The target was a gamma-butyrobetaine hydroxylase-like N-terminal domain-containing protein from Alphaproteobacteria.

Target sequence: MFKVTEIRLNKNKSELKVLFDDKFSGKLSSELLRVESPSAEVQGHAPNQKKTPSGKSNIKIENIEPIGNYAIAIKFDDGHSTGIFSWDYLRKLSENKNTLWENYLKRIKDLKLSR

Starting nanobody, numbered sequentially along the chain: EVQLVESGGGVVQPGGSLRLSCAASGFTLSDYMTYWYRQAAGIERELIASITYLGTTKYVDSVKGRFTISRDNSENTMYLQMNSLRAEDTGLYYCAKTQQPDIIFGRNDPNVKAVWGQGTLVTVSS

Computed backbone of the complex, before any changes:
Amino acid sequence: MFKVTEIRLNKNKSELKVLFDDKFSGKLSSELLRVESPSAEVQGHAPNQKKTPSGKSNIKIENIEPIGNYAIAIKFDDGHSTGIFSWDYLRKLSENKNTLWENYLKRIKDLKLSR
Amino acid sequence: EVQLVESGGGVVQPGGSLRLSCAASGFTLSDYMTYWYRQAAGIERELIASITYLGTTKYVDSVKGRFTISRDNSENTMYLQMNSLRAEDTGLYYCAKTQQPDIIFGRNDPNVKAVWGQGTLVTVSS
Repeated sequence: MFKVTEIRLNKNKSELKVLFDDKFSGKLSSELLRVESPSAEVQGHAPNQKKTPSGKSNIKIENIEPIGNYAIAIKFDDGHSTGIFSWDYLRKLSENKNTLWENYLKRIKDLKLSR
Repeated sequence: EVQLVESGGGVVQPGGSLRLSCAASGFTLSDYMTYWYRQAAGIERELIASITYLGTTKYVDSVKGRFTISRDNSENTMYLQMNSLRAEDTGLYYCAKTQQPDIIFGRNDPNVKAVWGQGTLVTVSS
């Protein structure tokens, strides 16, 4: 289990840089974080209930609050604040971001939504 | 020529109030995570309050509800409003900042690389 040691948010509030204790660094867009938020609003209560949020191409992070020593809560400028991003989940997103992003774009297209 | 200069310390009675200032020069204060520390005689410095780049504040339990950290970006100055002061609040108060800007979360160690001011003395005595 890798722990997060530092999080930076760029001036545009559009990208987090997350540094882990093994020196791995992940860059995560606010859009990816929003559309892959681990909240029930996005993930549902079962795997087949996952939502595909749309219209989030300009989403920004408003604030971040630490949850214990294992996670952060992220508040987005669309009012979404219910996602608790664990260190493990931030690592998973960082390591798999290209695949997750490609799958998201396919879902957007298949559902005839827009970013 | 990055500097932090504390001021506003003094002698107050128990139950009194003080407002400390931390004037920054050579950098934009609001771009950094910044801190207030205090050091009583014979003990290590204690982190008492912090404010992140996004303005999120945190306090240790012993000052929560009595102390308030804030910033005035037009004056490039951070403040610590201290109310309901107690004898145990006596000490040298320092402000500090992170070396890197834009930090919204970081593990704080009072001995980790930070830029420090020289301190301002607060004495709470009857």

All structures, and the effect of every change, were inferred from computational predictions rather than measured.

## Candidate 1: D102I

Isoleucine replaced Asp102 in the binder's CDR3. The aspartate had made a backbone hydrogen bond with target Leu9 and lain against target Lys11, forming a salt bridge. The change was predicted to be very harmful, so the starting sequence remained the working design, the best so far and the basis for the next candidate. The variant could not be placed reliably on the target. A branched hydrocarbon may have been a poor match for this polar site.

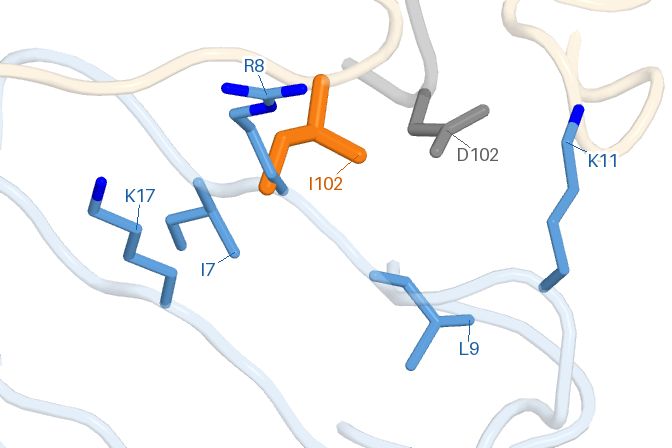
D102I laid onto the earlier design's pose, with the old side chain in gray, the new one in orange and target residues, including Leu9 and Lys11, in blue. The close-ups each come from a single predicted structure, whose polar contacts are dashed; only those that persist from model to model count as bonds in the text.

## Candidate 2: I104F

Ile104 in CDR3, here changed to phenylalanine, had shared a backbone hydrogen bond with target Ile7 and nestled among Ile7, Arg8, Leu9 and Ile64. Predicted binding was greatly reduced, and the change was discarded. No dependable model of the complex emerged, but the aromatic ring was plausibly too large for this mostly hydrophobic patch.

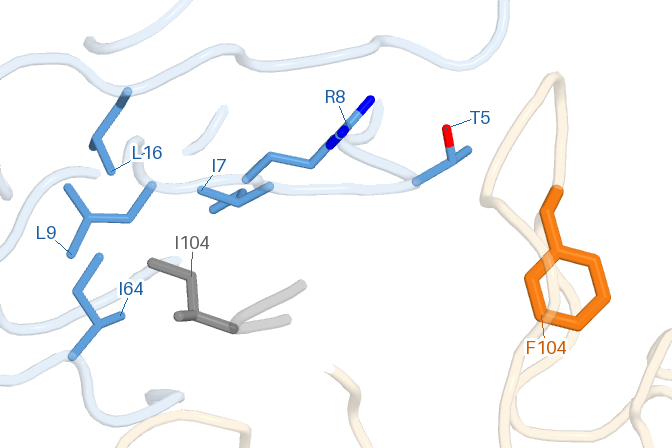
I104F superimposed on the earlier design's pose, near target Ile7, Leu9, Leu16 and Ile64.

## Candidate 3: I104V

The same Ile104, seated against target Ile7, Arg8, Leu9 and Ile64, was shortened to valine. The predicted effect was positive, and this candidate became the working design. Valine retained those neighbours and the backbone bond to Ile7, so the contacts alone did not explain the gain. Like isoleucine, it branches at the β-carbon and favors an extended backbone, and with one carbon fewer it may have fitted more easily against the target strand.

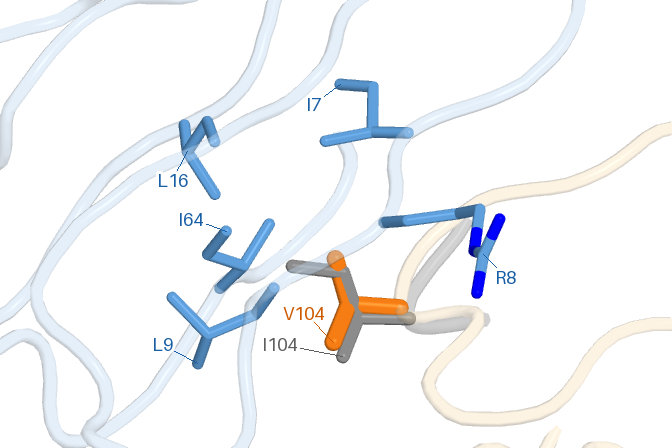
I104V beside target Ile7, Arg8, Leu9 and Ile64.

## Candidate 4: I103V

The adjacent CDR3 residue, Ile103, which rested on target Glu6, was also changed to valine. This was expected to enhance affinity and was carried forward with I104V. Val103 still touched Glu6, while binder Gln100 gained packing against target Arg8. The shorter side chain may have allowed nearby residues to settle more closely while preserving the loop's extended shape.

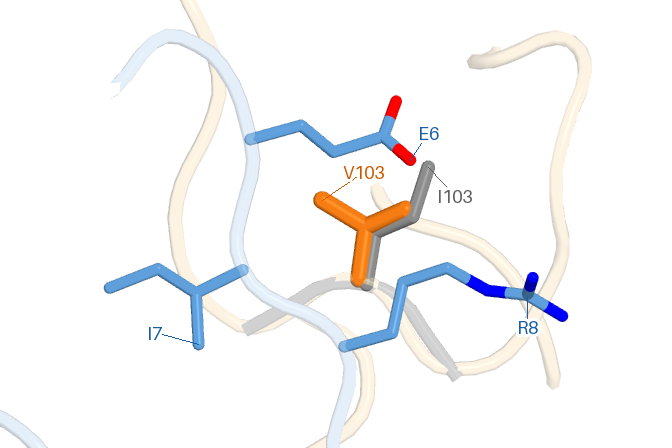
I103V alongside target Glu6, Ile7 and Arg8.

## Candidate 5: D31N

In CDR1, Asp31 had formed a salt bridge with target Lys11 and was replaced by its neutral counterpart, asparagine. Predicted binding was essentially unchanged, and the working design kept aspartate. Asn31 made a hydrogen bond to the same lysine. The charge therefore seemed to add little, as is common when an ion pair must compete with water.

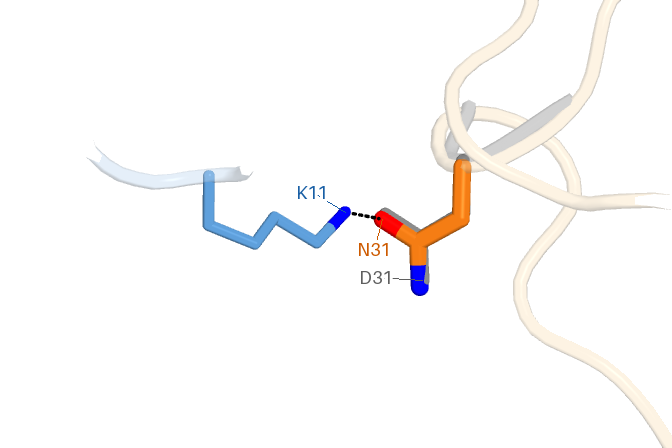
D31N next to target Lys11.

## Candidate 6: Q100E

Glutamate replaced CDR3 Gln100, which had both hydrogen-bonded to target Arg8 and leaned against it. The predicted effect was neutral, and the change was not adopted. Glu100 preserved the packing and formed a salt bridge with Arg8. The added attraction may have been offset by the greater cost of stripping water from a charged group.

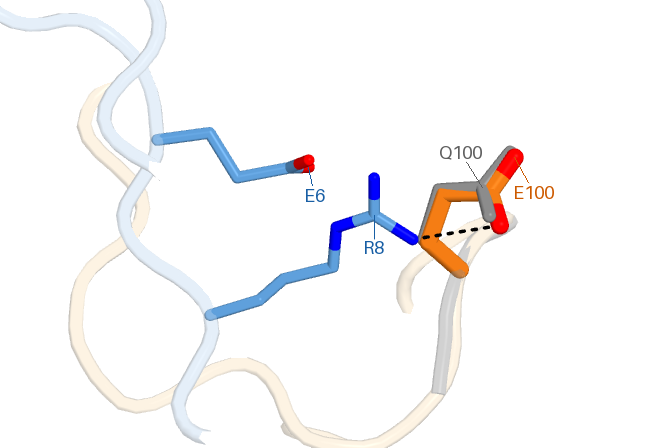
Q100E with target Glu6 and Arg8.

## Candidate 7: V103Y

Binder Val103, in contact with target Glu6, was enlarged to tyrosine. The predicted effect was strongly negative, so valine stayed. Tyr103 reached both Glu6 and Arg8, and further contacts appeared between binder Leu54 and target Ile64 and between binder Phe105 and target Glu6. These additions did not account for the loss. Since valine had also outperformed isoleucine, the position probably favored a compact, β-branched residue over one that touched more of the surface.

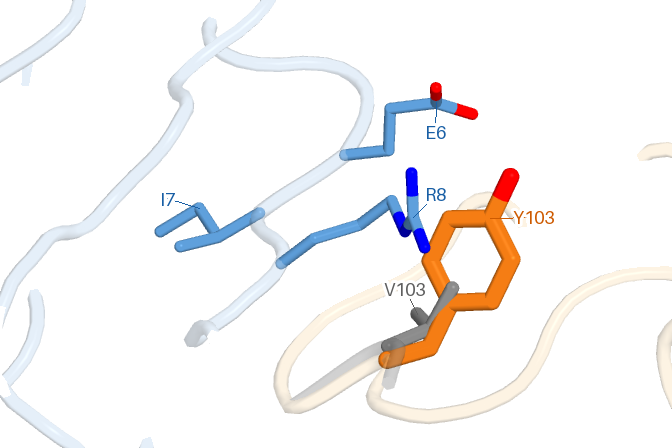
V103Y against target Glu6, Ile7 and Arg8.

## Candidate 8: Y53T

Tyr53 in CDR2 lay against target Leu9 and Lys11 before it was changed to threonine. The change was predicted to be harmless, but offered no advantage and was not retained. Thr53 made no persistent contact with the target, suggesting that the tyrosine ring had contributed little despite lying at the interface.

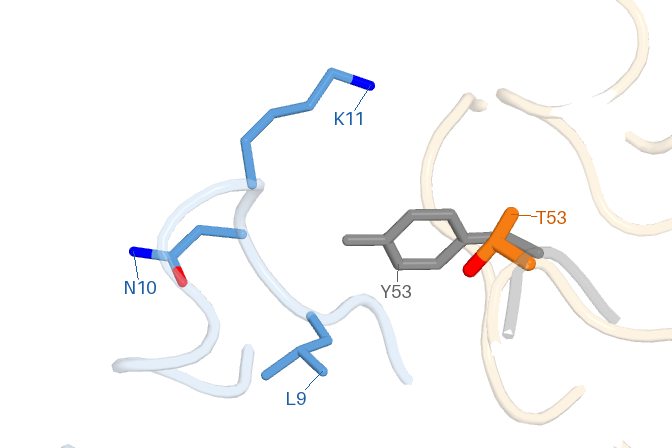
Y53T near target Leu9, Asn10 and Lys11.

## Candidate 9: P101I

Isoleucine took the place of CDR3 Pro101, whose backbone had hydrogen-bonded to target Arg8. Predicted binding remained about the same, and proline was kept. Ile101 maintained the bond, although binder Leu54 lost contact with target Asn63. Either residue can offer a backbone carbonyl, which probably explained the tolerance, and the rigidity of proline appeared unnecessary.

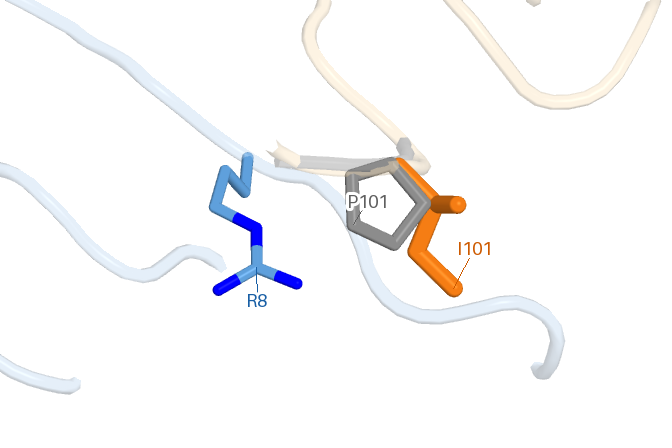
P101I beside target Arg8.

## Candidate 10: R107Q

Further along CDR3, Arg107 was changed to glutamine. It had rested against target Thr5, with a hydrogen bond joining their backbones. The change was expected neither to enhance nor to reduce affinity, and the working design stood. Gln107 kept both interactions and added a hydrogen bond to the backbone of target Val4. That bond may simply have replaced a comparable one to water.

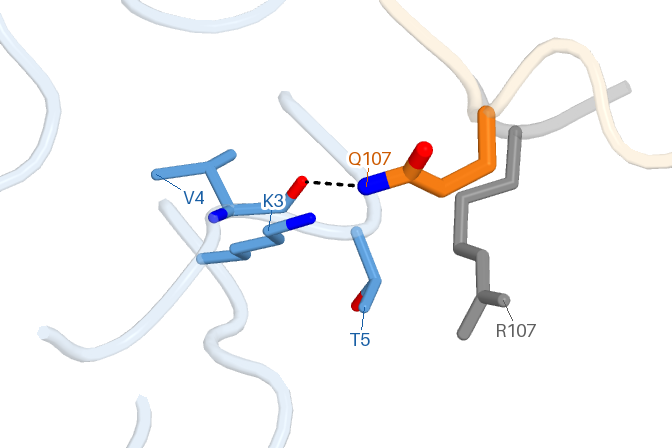
R107Q with target Lys3, Val4 and Thr5.

## Candidate 11: L54G

Glycine replaced CDR2 Leu54, removing a side chain that had packed against target Leu9 and Asn63. This was expected to reduce affinity sharply, and leucine was retained. Gly54 had no lasting contact with the target, and binder Tyr53 also lost its contact with Leu9. The likely cost was the loss of hydrophobic cover over Leu9, perhaps compounded by a more flexible loop. Comparison with Y53T suggested that Leu54 was the more important of the two neighbours.

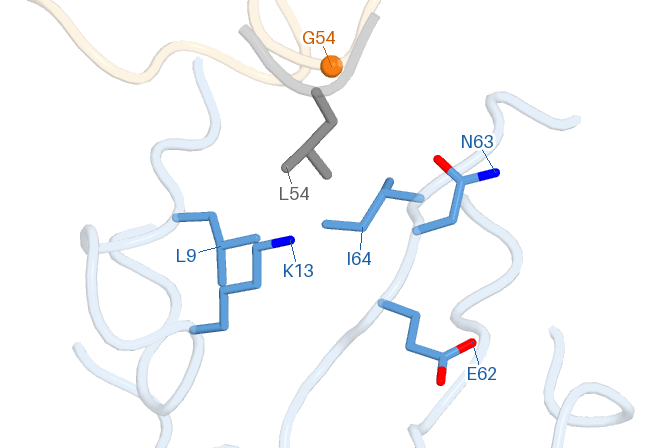
L54G near target Leu9, Asn63 and Ile64.

## Candidate 12: Q100L

Binder Gln100, with its hydrogen bond and packing to target Arg8, was changed to nonpolar leucine. Predicted binding was effectively unchanged, so glutamine remained. Leu100 lost the hydrogen bond but still lay against Arg8, while binder Arg107 gained contact with target Lys3 and a hydrogen bond to the backbone of target Val4. Glutamine, glutamate and leucine all touched Arg8 and fared alike, implying that no particular polar interaction was required here.

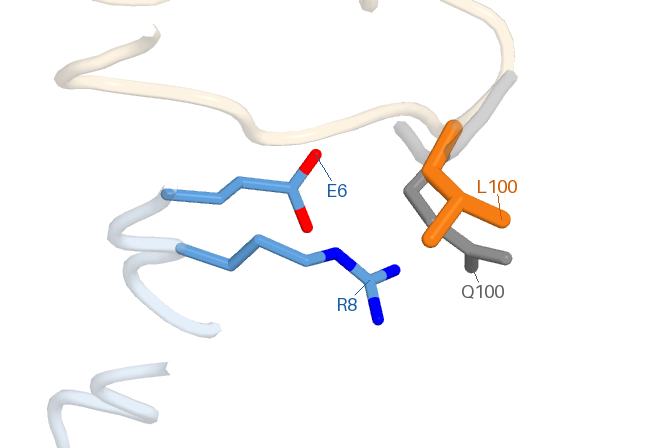
Q100L beside target Glu6 and Arg8.

## Candidate 13: D102Q

Glutamine replaced binder Asp102, which had bonded to the backbone of target Leu9 and engaged target Lys11 through packing and a salt bridge. The change was predicted to be helpful and joined the two valines in the working design. Gln102 kept the backbone bond but lay against target Asn10 instead of Lys11. Binder Asp31 also lost its salt bridge to Lys11, and binder Tyr53 its contact with Leu9. Ion pairing with Lys11 thus appeared dispensable, and a longer, neutral polar side chain may have suited the surface around Asn10 better.

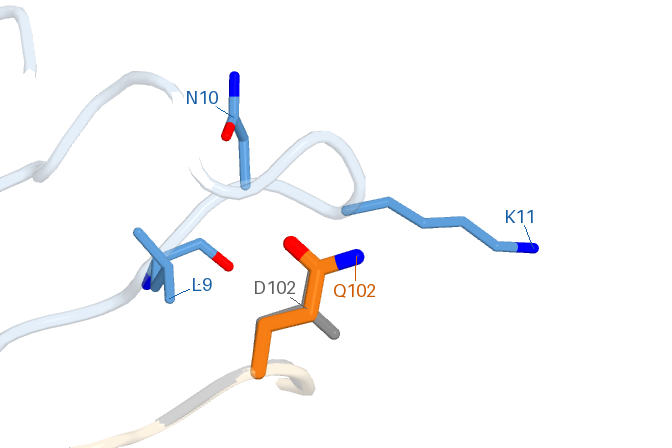
D102Q alongside target Leu9, Asn10 and Lys11.

## Candidate 14: V104R

Binder Val104, bonded through its backbone to target Ile7 and surrounded by Ile7, Arg8, Leu9 and Ile64, was changed to arginine. The predicted effect was severely negative, and the candidate was set aside. Its binding arrangement could not be modelled with confidence. As with phenylalanine, excess size was a likely cause, here with the added cost of bringing a charge into a hydrophobic patch near target Arg8.

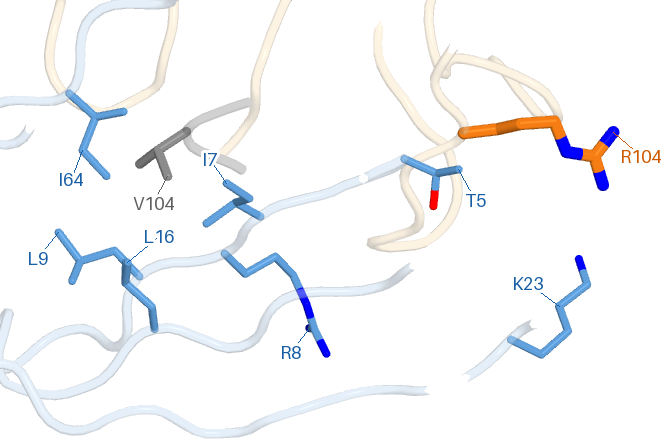
V104R overlaid on the earlier design's pose, among target Ile7, Arg8, Leu9 and Ile64.

## Candidate 15: Q102I

Binder Gln102, which touched target Asn10 and paired with the backbone of target Leu9, was replaced by isoleucine. Predicted binding was greatly reduced, and the working design kept glutamine. Ile102 retained the backbone bond and contacted target Arg8, Leu9 and Lys11 in place of Asn10. Isoleucine had now fared poorly against both aspartate and glutamine, which pointed to a need for polarity or an unbranched β-carbon rather than for negative charge.

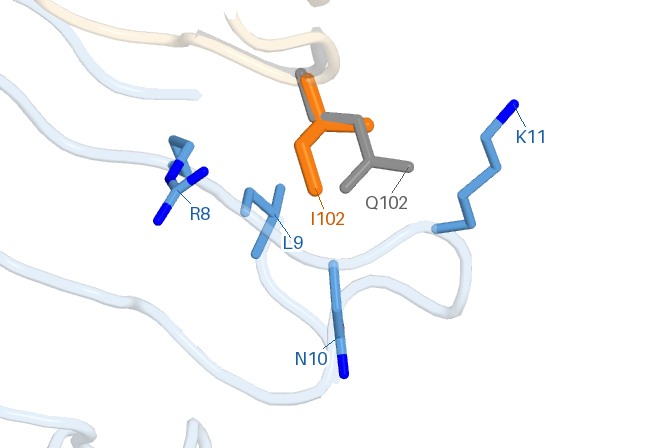
Q102I with target Arg8, Leu9, Asn10 and Lys11.

## Candidate 16: R107T

Threonine replaced binder Arg107, which had packed against target Thr5 and bonded to its backbone while lying near the like charge of target Lys3. The change was predicted to be harmless but brought no gain, and arginine stayed. Thr107 preserved both interactions with Thr5 and removed the close approach of positive charges. Any repulsion was probably weak, and the similar results for arginine, glutamine and threonine suggested that this position acted mainly through its backbone.

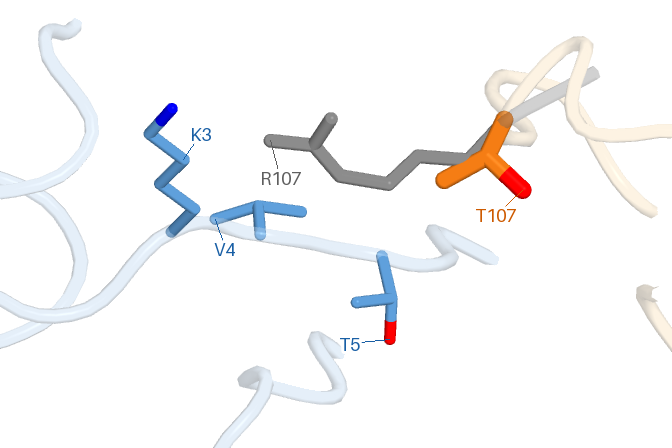
R107T near target Lys3, Val4 and Thr5.

## The final design and the target's preferences

The best design was candidate 13, which carried D102Q/I103V/I104V. Its predicted binding was greatly improved over the starting nanobody, and its interface was modelled with confidence.

Final sequence: EVQLVESGGGVVQPGGSLRLSCAASGFTLSDYMTYWYRQAAGIERELIASITYLGTTKYVDSVKGRFTISRDNSENTMYLQMNSLRAEDTGLYYCAKTQQPQVVFGRNDPNVKAVWGQGTLVTVSS

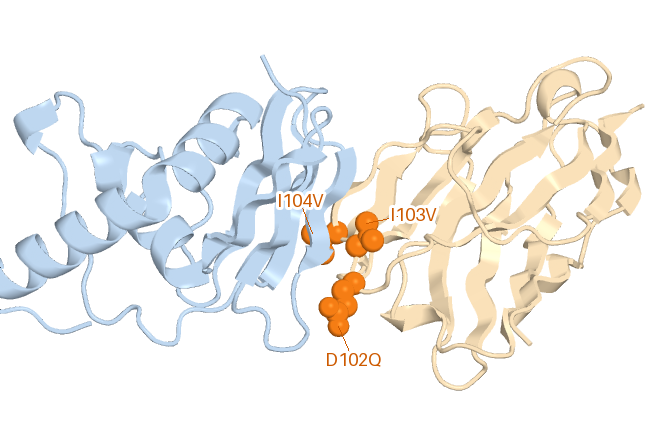
The whole final complex, with the target in pale blue, the binder in pale orange and the side chains of D102Q/I103V/I104V as orange spheres.

The predictions favored a binder whose CDR3 ran along a target strand, with backbone hydrogen bonds from position 102 to target Leu9, from 104 and 105 to target Ile7, and from 107 to target Thr5. Within this stretch they favored a polar residue at 102, with glutamine the best of those tried, and small, β-branched hydrophobic residues at 103 and 104, where valine surpassed isoleucine. In CDR2 they favored keeping the hydrophobic Leu54 against target Leu9 and Asn63. Binder Phe105 lay against target Val4, Thr5, Ile7, Pro66 and Trp87, and binder Thr56 hydrogen-bonded to target Asn63 and the backbone of Ile64, but neither was varied, so their importance remained untested.

Binder positions 31, 53, 100, 101 and 107 tolerated the changes tried, and an extra salt bridge or hydrogen bond brought no predicted benefit. The changes to avoid, according to the predictions, were isoleucine at 102, an aromatic ring at 103 or 104, a long charged side chain at 104, and removal of the side chain at 54.